# Mutations in a minibinder for a GyrI-like protein

The target is a GyrI-like domain-containing protein from Negativibacillus.

Target sequence: MFSFLRRKPKFTVRVKDYEQDKLVAGMSVTTSKNRLQKDVSSLQKRFQNKRDKLEHLSNPSGTIVVYRQPDDKGYFSYFVGDLVDSCQQDENFEVVTLPAGKYAHISVDFKVPSDLTLAVAKAKYFFFHKWLPDSGYQVIGDIESIELYDRRSNIGLPSMDLIFPVESIQK

Starting binder sequence: SFSAEELGTDTAYADFFIQFLKALGEYMKTKDLEKMREKALEHAGDNELLRKIAELLVEFADKNNDKEAMEVLDEFIELPEFKELFGELI

Here is the predicted structure of the unmutated complex.
Amino acid sequence: MFSFLRRKPKFTVRVKDYEQDKLVAGMSVTTSKNRLQKDVSSLQKRFQNKRDKLEHLSNPSGTIVVYRQPDDKGYFSYFVGDLVDSCQQDENFEVVTLPAGKYAHISVDFKVPSDLTLAVAKAKYFFFHKWLPDSGYQVIGDIESIELYDRRSNIGLPSMDLIFPVESIQK
Amino acid sequence: SFSAEELGTDTAYADFFIQFLKALGEYMKTKDLEKMREKALEHAGDNELLRKIAELLVEFADKNNDKEAMEVLDEFIELPEFKELFGELI
Repeated sequence: MFSFLRRKPKFTVRVKDYEQDKLVAGMSVTTSKNRLQKDVSSLQKRFQNKRDKLEHLSNPSGTIVVYRQPDDKGYFSYFVGDLVDSCQQDENFEVVTLPAGKYAHISVDFKVPSDLTLAVAKAKYFFFHKWLPDSGYQVIGDIESIELYDRRSNIGLPSMDLIFPVESIQK
Repeated sequence: SFSAEELGTDTAYADFFIQFLKALGEYMKTKDLEKMREKALEHAGDNELLRKIAELLVEFADKNNDKEAMEVLDEFIELPEFKELFGELI
């Protein structure tokens, strides 16, 4: 019996410990679900226009998106930036610290950017509603999710990591 | 190779599809199709393309109510009608 046509999507969640903070230099906007597409487009253009002024880029390189938790009215911060080794940056940039601690990772493969909408939706749904409840972890802090775009996207093997700050649940 | 602008913009719609998956998951438990429709349209808001996608999903889910939510979505996104509407959305 051939069951591969009815195969469920497979997601692998890996929890990693980071012993040191990571710095990201970039720009942010306060937005909402209904404005997100337009605000992201505008912010990304502004960041791209100033991006060559970034200093102390990390090696290996990476582009980071941070979604923060919404407030009681549904507004949240969206941040885009590049990994850096120093907070000494041009005044146009905001420096965000991703603190040391535990993070859950899901790798999301795609061929073209238009694949990402559905791939990210399925991965986030899986993480929050299938994996997390029985995992022994809980999400922590004001960061809802992180997107990492690294060097694999530059060499024709596009990938993005969804990353979630977590902590162990104590009995 | 893709720019960060293209990649970030394309993920901005993901939350709408997360909410579609949540509504679909509840439907698979409760079999309350009208409740699924109400929730899907609530999240689509005034976006006519998202509203059309939501109605198509509801129709498809009704005919595939013996499957898991993710399984139904995976089949749904292969439909020519979905691909046309989604292509106009993004």

All structures and mutation effects described here are computed predictions, not measurements.

1. Mutating binder phenylalanine 16 to isoleucine leaves predicted binding about the same. Phe16, in helix 1, only grazes target Lys33, and isoleucine finds no lasting partner, so there seems little to lose. The starting design remains the parent, the best so far, on which each step is built and judged.

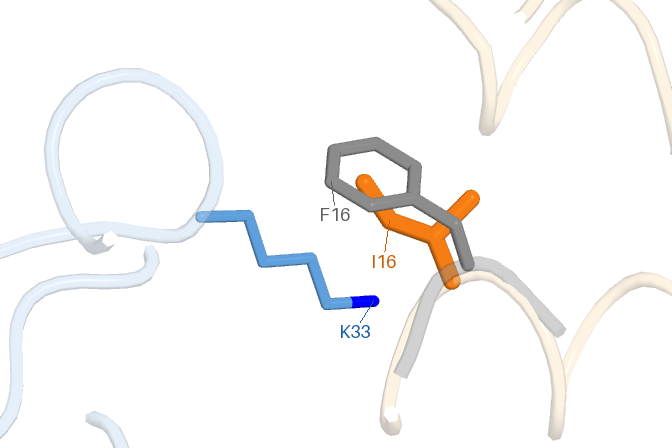
Phenylalanine 16 to isoleucine beside target Lys33, with the old side chain gray, the new one orange and target residues blue. Here and below, any dashes link polar atoms that lie close in one sampled model; the text follows the consensus of the predictions, so the two can differ.

2. Alanine 12 to threonine is predicted to boost binding. This helix 1 position keeps its contacts with target Leu36 and Gln37, reaches Val40 and gains a backbone hydrogen bond to Gln37. The modestly larger side chain probably fills spare room. This variant becomes the parent.

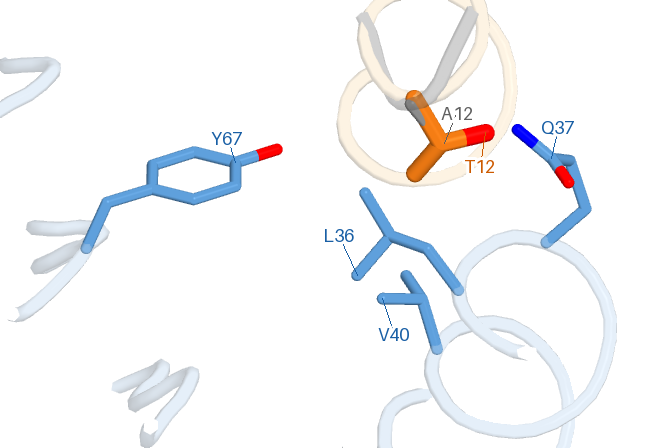
Alanine 12 to threonine, with target Leu36, Gln37, Val40 and Tyr67.

3. With alanine 14 to phenylalanine, the design is predicted to bind far worse. The Ala14 methyl group lies against target Val120 and Ala121, where a ring probably cannot fit. The variant cannot be placed reliably on the target, so its contacts are unknown. Alanine stays.

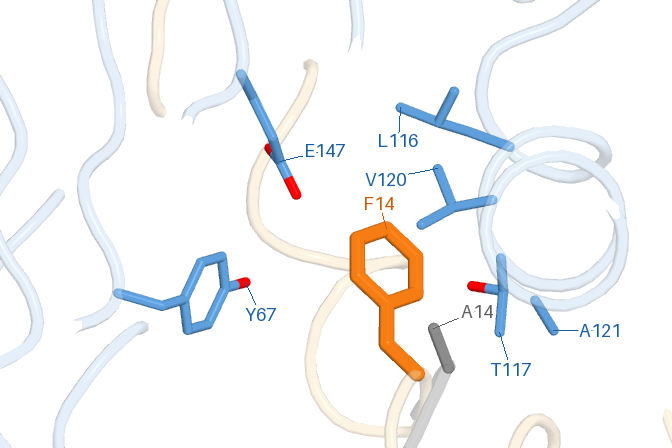
Alanine 14 to phenylalanine, with target residues including Val120 and Ala121.

4. Leucine 21 to tyrosine is expected to hurt. Leu21, in helix 1, rests against target Lys122 and Tyr125. Tyrosine adds target Ala121, but binder Leu73 loses its contact with Lys122, suggesting that the ring disturbs neighboring packing. The parent is kept.

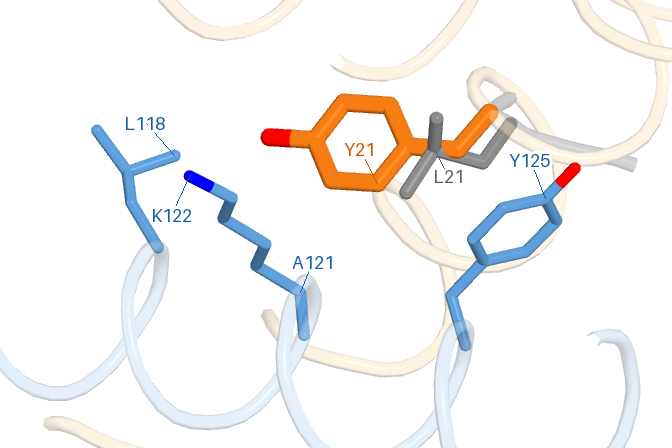
Leucine 21 to tyrosine, with target Leu118, Ala121, Lys122 and Tyr125.

5. Threonine 12 to tryptophan is predicted to diminish binding greatly. The contacts with target Leu36, Gln37 and Val40 disappear, along with the backbone hydrogen bond, and tryptophan lies against Lys33 instead. The space that suits threonine appears too small for an indole ring, and Thr12 stays.

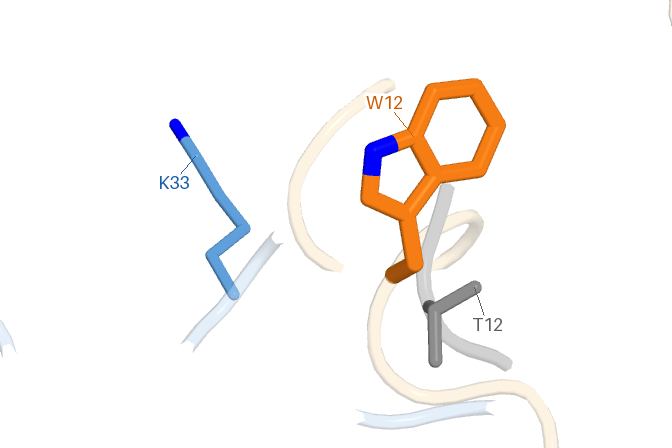
Threonine 12 to tryptophan near target Lys33, with the old binder laid onto the new pose.

6. Together, alanine 14 to serine and aspartate 74 to serine are expected to hurt. Ser14 still meets target Val120 and Ala121 and adds a hydrogen bond to the Thr117 backbone. In binder helix 4, Ser74 gives up the salt bridges to target Lys10 and Lys122. Either the lost charge or a hydroxyl in nonpolar surroundings could be responsible, and neither mutation is kept.

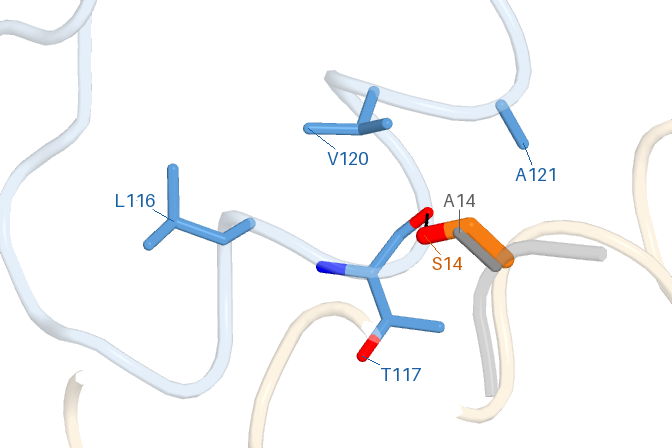
Alanine 14 to serine, with target Leu116, Thr117, Val120 and Ala121.

7. Phenylalanine 2 to asparagine makes little difference to predicted binding. This loop residue trades packing against target Phe110, Tyr149 and Pro158 for a faint touch on Ser153 and Asn154. The contacts do not explain why that loss is tolerated. The parent is unchanged.

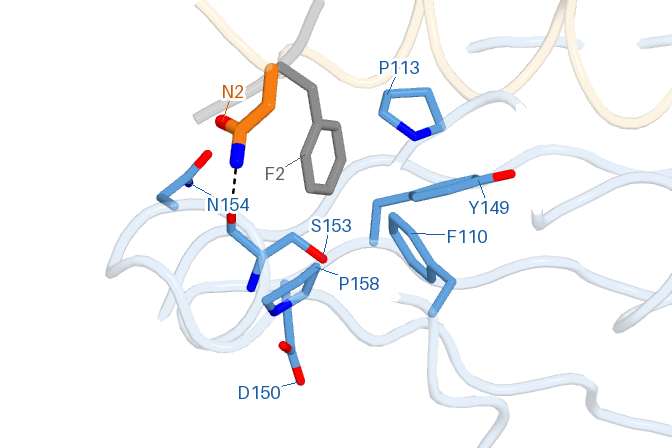
Phenylalanine 2 to asparagine, with target residues including Phe110, Tyr149, Ser153, Asn154 and Pro158.

8. A variant combining leucine 21 to valine with methionine 70 to glutamine is predicted to bind far worse. Leu21 and Met70, from helices 1 and 4, both cover target Lys122 and Tyr125. The shorter valine retains only Tyr125, and the polar glutamine makes no stable contact. Loss of this shared hydrophobic cover is the likely cause, though the two effects cannot be separated. Both mutations are dropped.

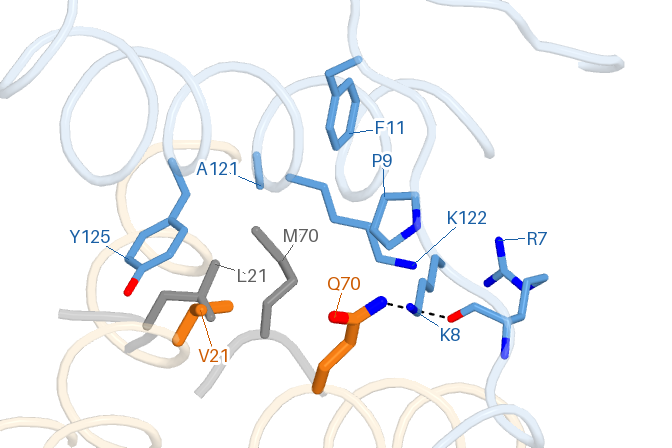
Leucine 21 to valine and methionine 70 to glutamine, with target residues including Lys122 and Tyr125.

9. Tyrosine 13 to glutamine is predicted to diminish binding. Tyr13, in helix 1, leans on target Gln37, and glutamine keeps that contact while adding a hydrogen bond. Perhaps the bond cannot make up for the broad face of a ring, although contacts also shift elsewhere, with binder Phe2 leaving target Phe110. Tyrosine is retained.

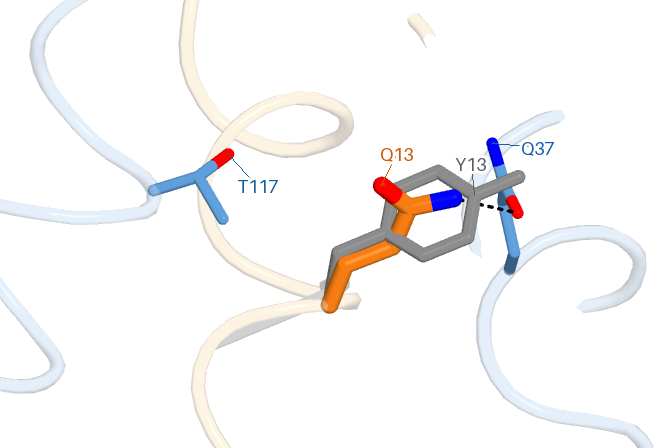
Tyrosine 13 to glutamine, with target Gln37 and Thr117.

10. Isoleucine 18 to tyrosine is expected to help. From helix 1, isoleucine touches target Ala121 and Lys124. Tyrosine keeps both, extends to Tyr125 and His129, and hydrogen bonds to the histidine. Among other shifts, binder Asp15 gains a salt bridge to target Lys124. A long aromatic side chain with a polar tip seems well matched to this target helix, and the variant becomes the parent.

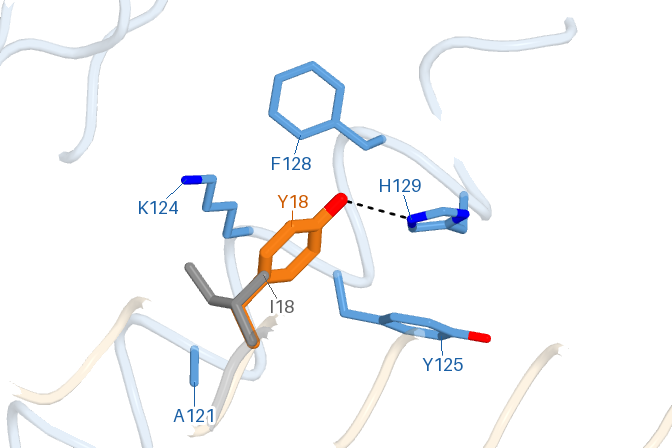
Isoleucine 18 to tyrosine, with target Ala121, Lys124, Tyr125, Phe128 and His129.

11. Pairing tyrosine 13 to asparagine with aspartate 74 to glutamate gives a design predicted to bind worse. Asn13 hydrogen bonds to target Gln37 but no longer packs against it, and binder Thr12 loses its backbone bond to the same residue. Glu74 keeps the salt bridge to target Lys122 but not that to Lys10. This step alone cannot assign the cost, and the parent stands.

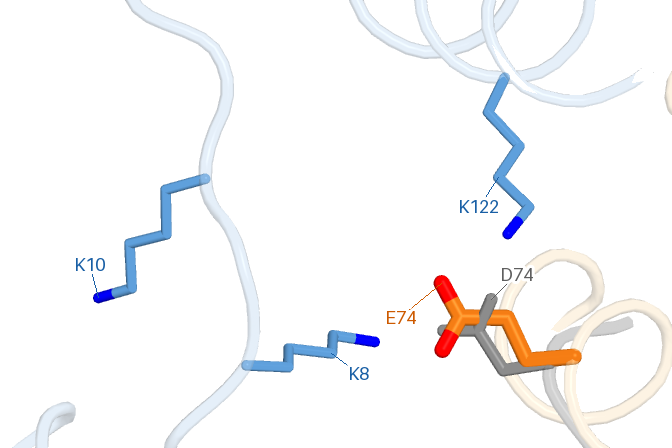
Aspartate 74 to glutamate, with target Lys8, Lys10 and Lys122.

12. Phenylalanine 16 to glutamine plus tyrosine 18 to glutamine is expected to hurt. Position 16 loosens its contact with target Lys33. Gln18 still hydrogen bonds to target His129 but no longer packs against it, and the salt bridges from binder Asp15 and Glu68 to target Lys124 and Lys130, respectively, are lost. The Tyr18 ring may therefore matter beyond its hydrogen bond, though neither mutation is isolated. Both are set aside.

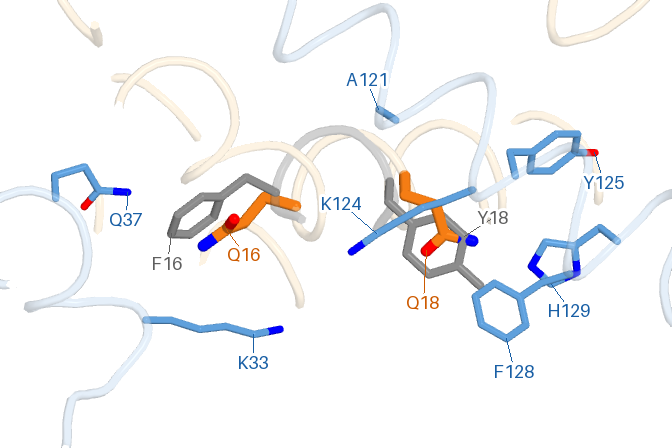
Phenylalanine 16 to glutamine and tyrosine 18 to glutamine, with target residues including Lys33, Lys124, Tyr125 and His129.

13. Leucine 7 to arginine is predicted to be roughly neutral. Early in helix 1, Leu7 sits among target Phe110, Pro113, Leu116 and Tyr149. Of these, arginine keeps only Tyr149, but it forms hydrogen bonds to Ser153 and a backbone bond to Gln44. Polar gains may offset the lost hydrophobic packing. The parent keeps leucine.

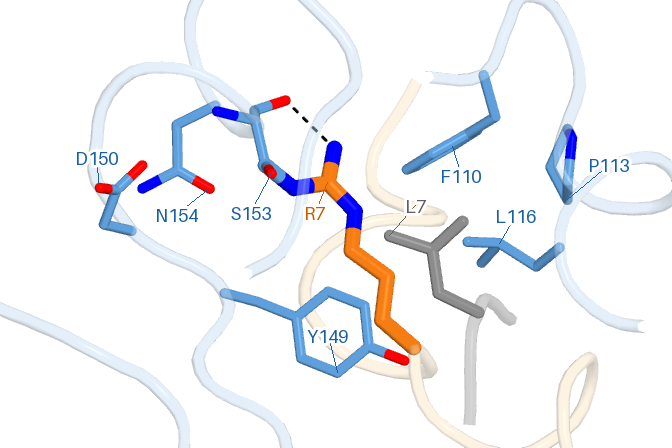
Leucine 7 to arginine, with target residues including Phe110, Pro113, Leu116, Tyr149 and Ser153.

14. On its own, aspartate 74 to glutamate leaves predicted binding essentially unchanged. The salt bridge to target Lys122 again survives, while the lost one to Lys10 appears dispensable. This points to binder Asn13 as the likely liability in step 11. Aspartate stays in the parent.

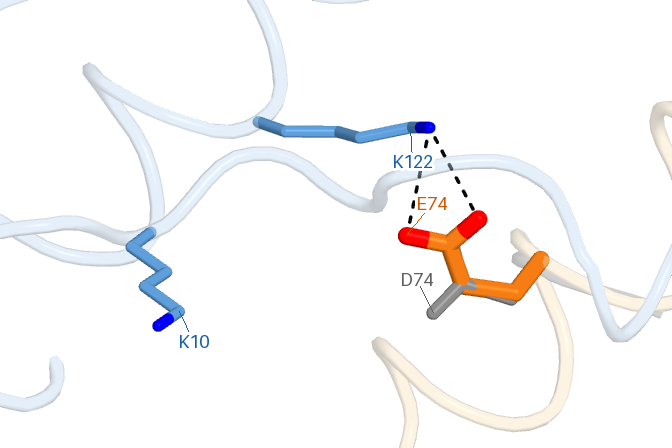
Aspartate 74 to glutamate, with target Lys10 and Lys122.

15. Leucine 7 to phenylalanine, combined with tyrosine 13 to arginine, is predicted to diminish binding. Phe7 meets the same target residues as leucine, and Arg13 still lies against target Gln37, so these contacts offer no clear explanation. Losing the ring at position 13 fits steps 9 and 11, but Phe7 may also contribute. Neither mutation is carried forward.

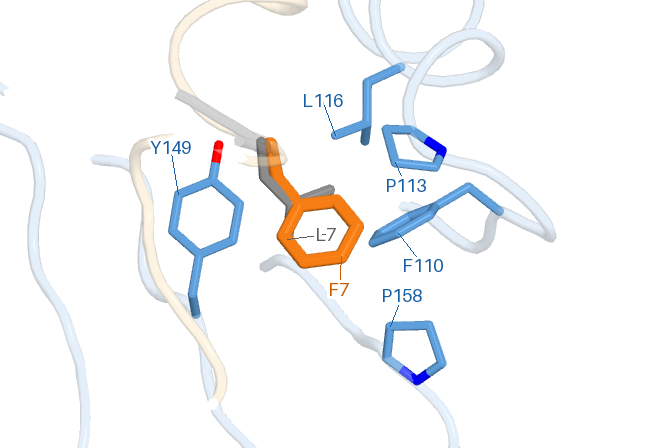
Leucine 7 to phenylalanine, with target Phe110, Pro113, Leu116, Tyr149 and Pro158.

16. Glutamine 19 to glutamate is expected neither to help nor to hurt. At this helix 1 position, both side chains merely brush target Lys33. The added negative charge forms no salt bridge, which may be why it brings no benefit. The parent remains as it is.

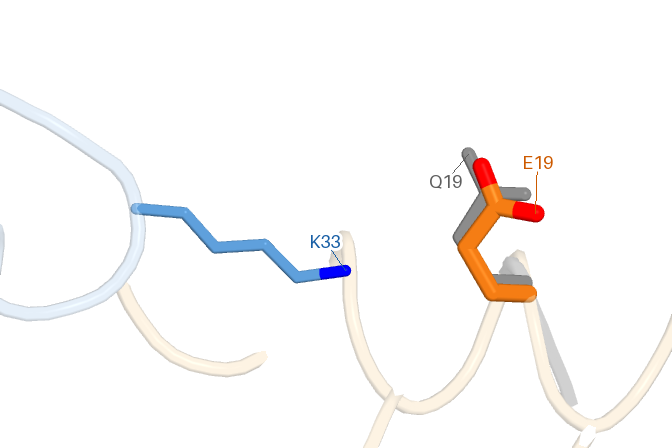
Glutamine 19 to glutamate beside target Lys33.

17. After tyrosine 13 to phenylalanine, the design is predicted to bind about as well as its parent. The ring still rests on target Gln37 without the hydroxyl. Alongside the glutamine, asparagine and arginine variants, this suggests that the aromatic surface is the useful part of Tyr13. The mutation is not adopted.

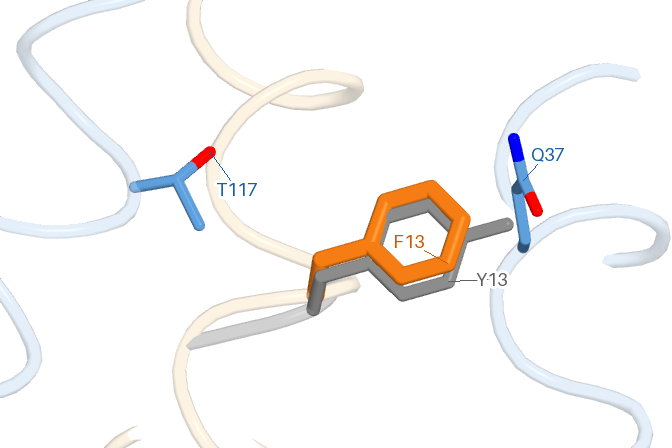
Tyrosine 13 to phenylalanine, with target Gln37 and Thr117.

18. Aspartate 10 to alanine and phenylalanine 16 to threonine are together predicted to boost binding. Ala10, in helix 1, keeps the contact with target Pro113 and the backbone hydrogen bond to Thr117, and it picks up Leu116 as binder Leu7 lets go. Thr16 only skims target Lys33, while binder Phe2 gains contacts with target Phe110, Val112 and Asn154. Removing a charge beside a nonpolar patch is a plausible benefit, but neither mutation is tested alone. Both are kept.

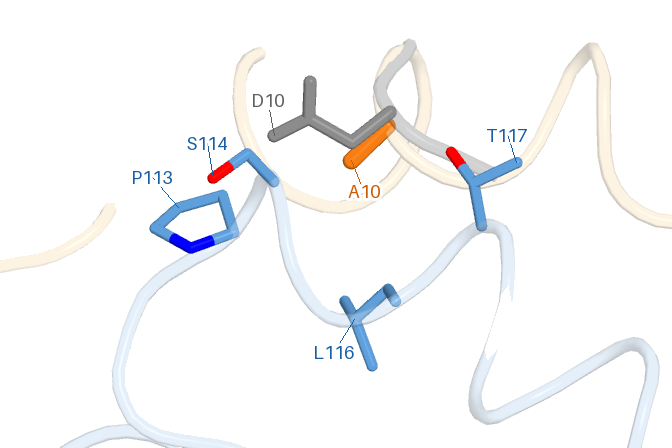
Aspartate 10 to alanine, with target Pro113, Ser114, Leu116 and Thr117.

The best design is that of step 18, which is predicted to bind far better than the start and has a confidently modelled interface. It carries aspartate 10 to alanine, alanine 12 to threonine, phenylalanine 16 to threonine and isoleucine 18 to tyrosine.

Final binder sequence: SFSAEELGTATTYADTFYQFLKALGEYMKTKDLEKMREKALEHAGDNELLRKIAELLVEFADKNNDKEAMEVLDEFIELPEFKELFGELI

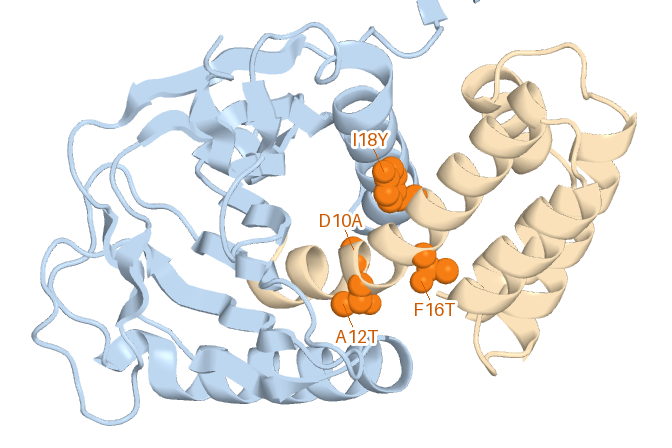
The final complex, with the target pale blue, the binder pale orange and side chains that differ from the start as orange spheres.

Against this target, the predictions favor a binder whose helix 1 matches side chain size to the available room. That means alanine at 14 near target Val120, threonine at 12 against Leu36, Gln37 and Val40, an aromatic ring at 13 on Gln37, and tyrosine at 18 reaching Tyr125 and His129. Alanine at 10, beside target Pro113 and Leu116, is favored in combination with threonine at 16. Around target Lys122 and Tyr125, the preferred designs keep hydrophobic Leu21 and Met70 on the binder, with either acidic residue at 74. Binder Phe17, Ile77, Phe82 and Phe86 also cover target Leu118, although no step tests them.

Binder positions 2, 7, 16 and 19 tolerate the single mutations tried. The predictions argue most strongly against bulky rings at 12 or 14 and against stripping hydrophobic surface from 21 and 70 together. They also disfavor tyrosine at 21 and trading the ring at 13 for a polar side chain, even one that adds a hydrogen bond.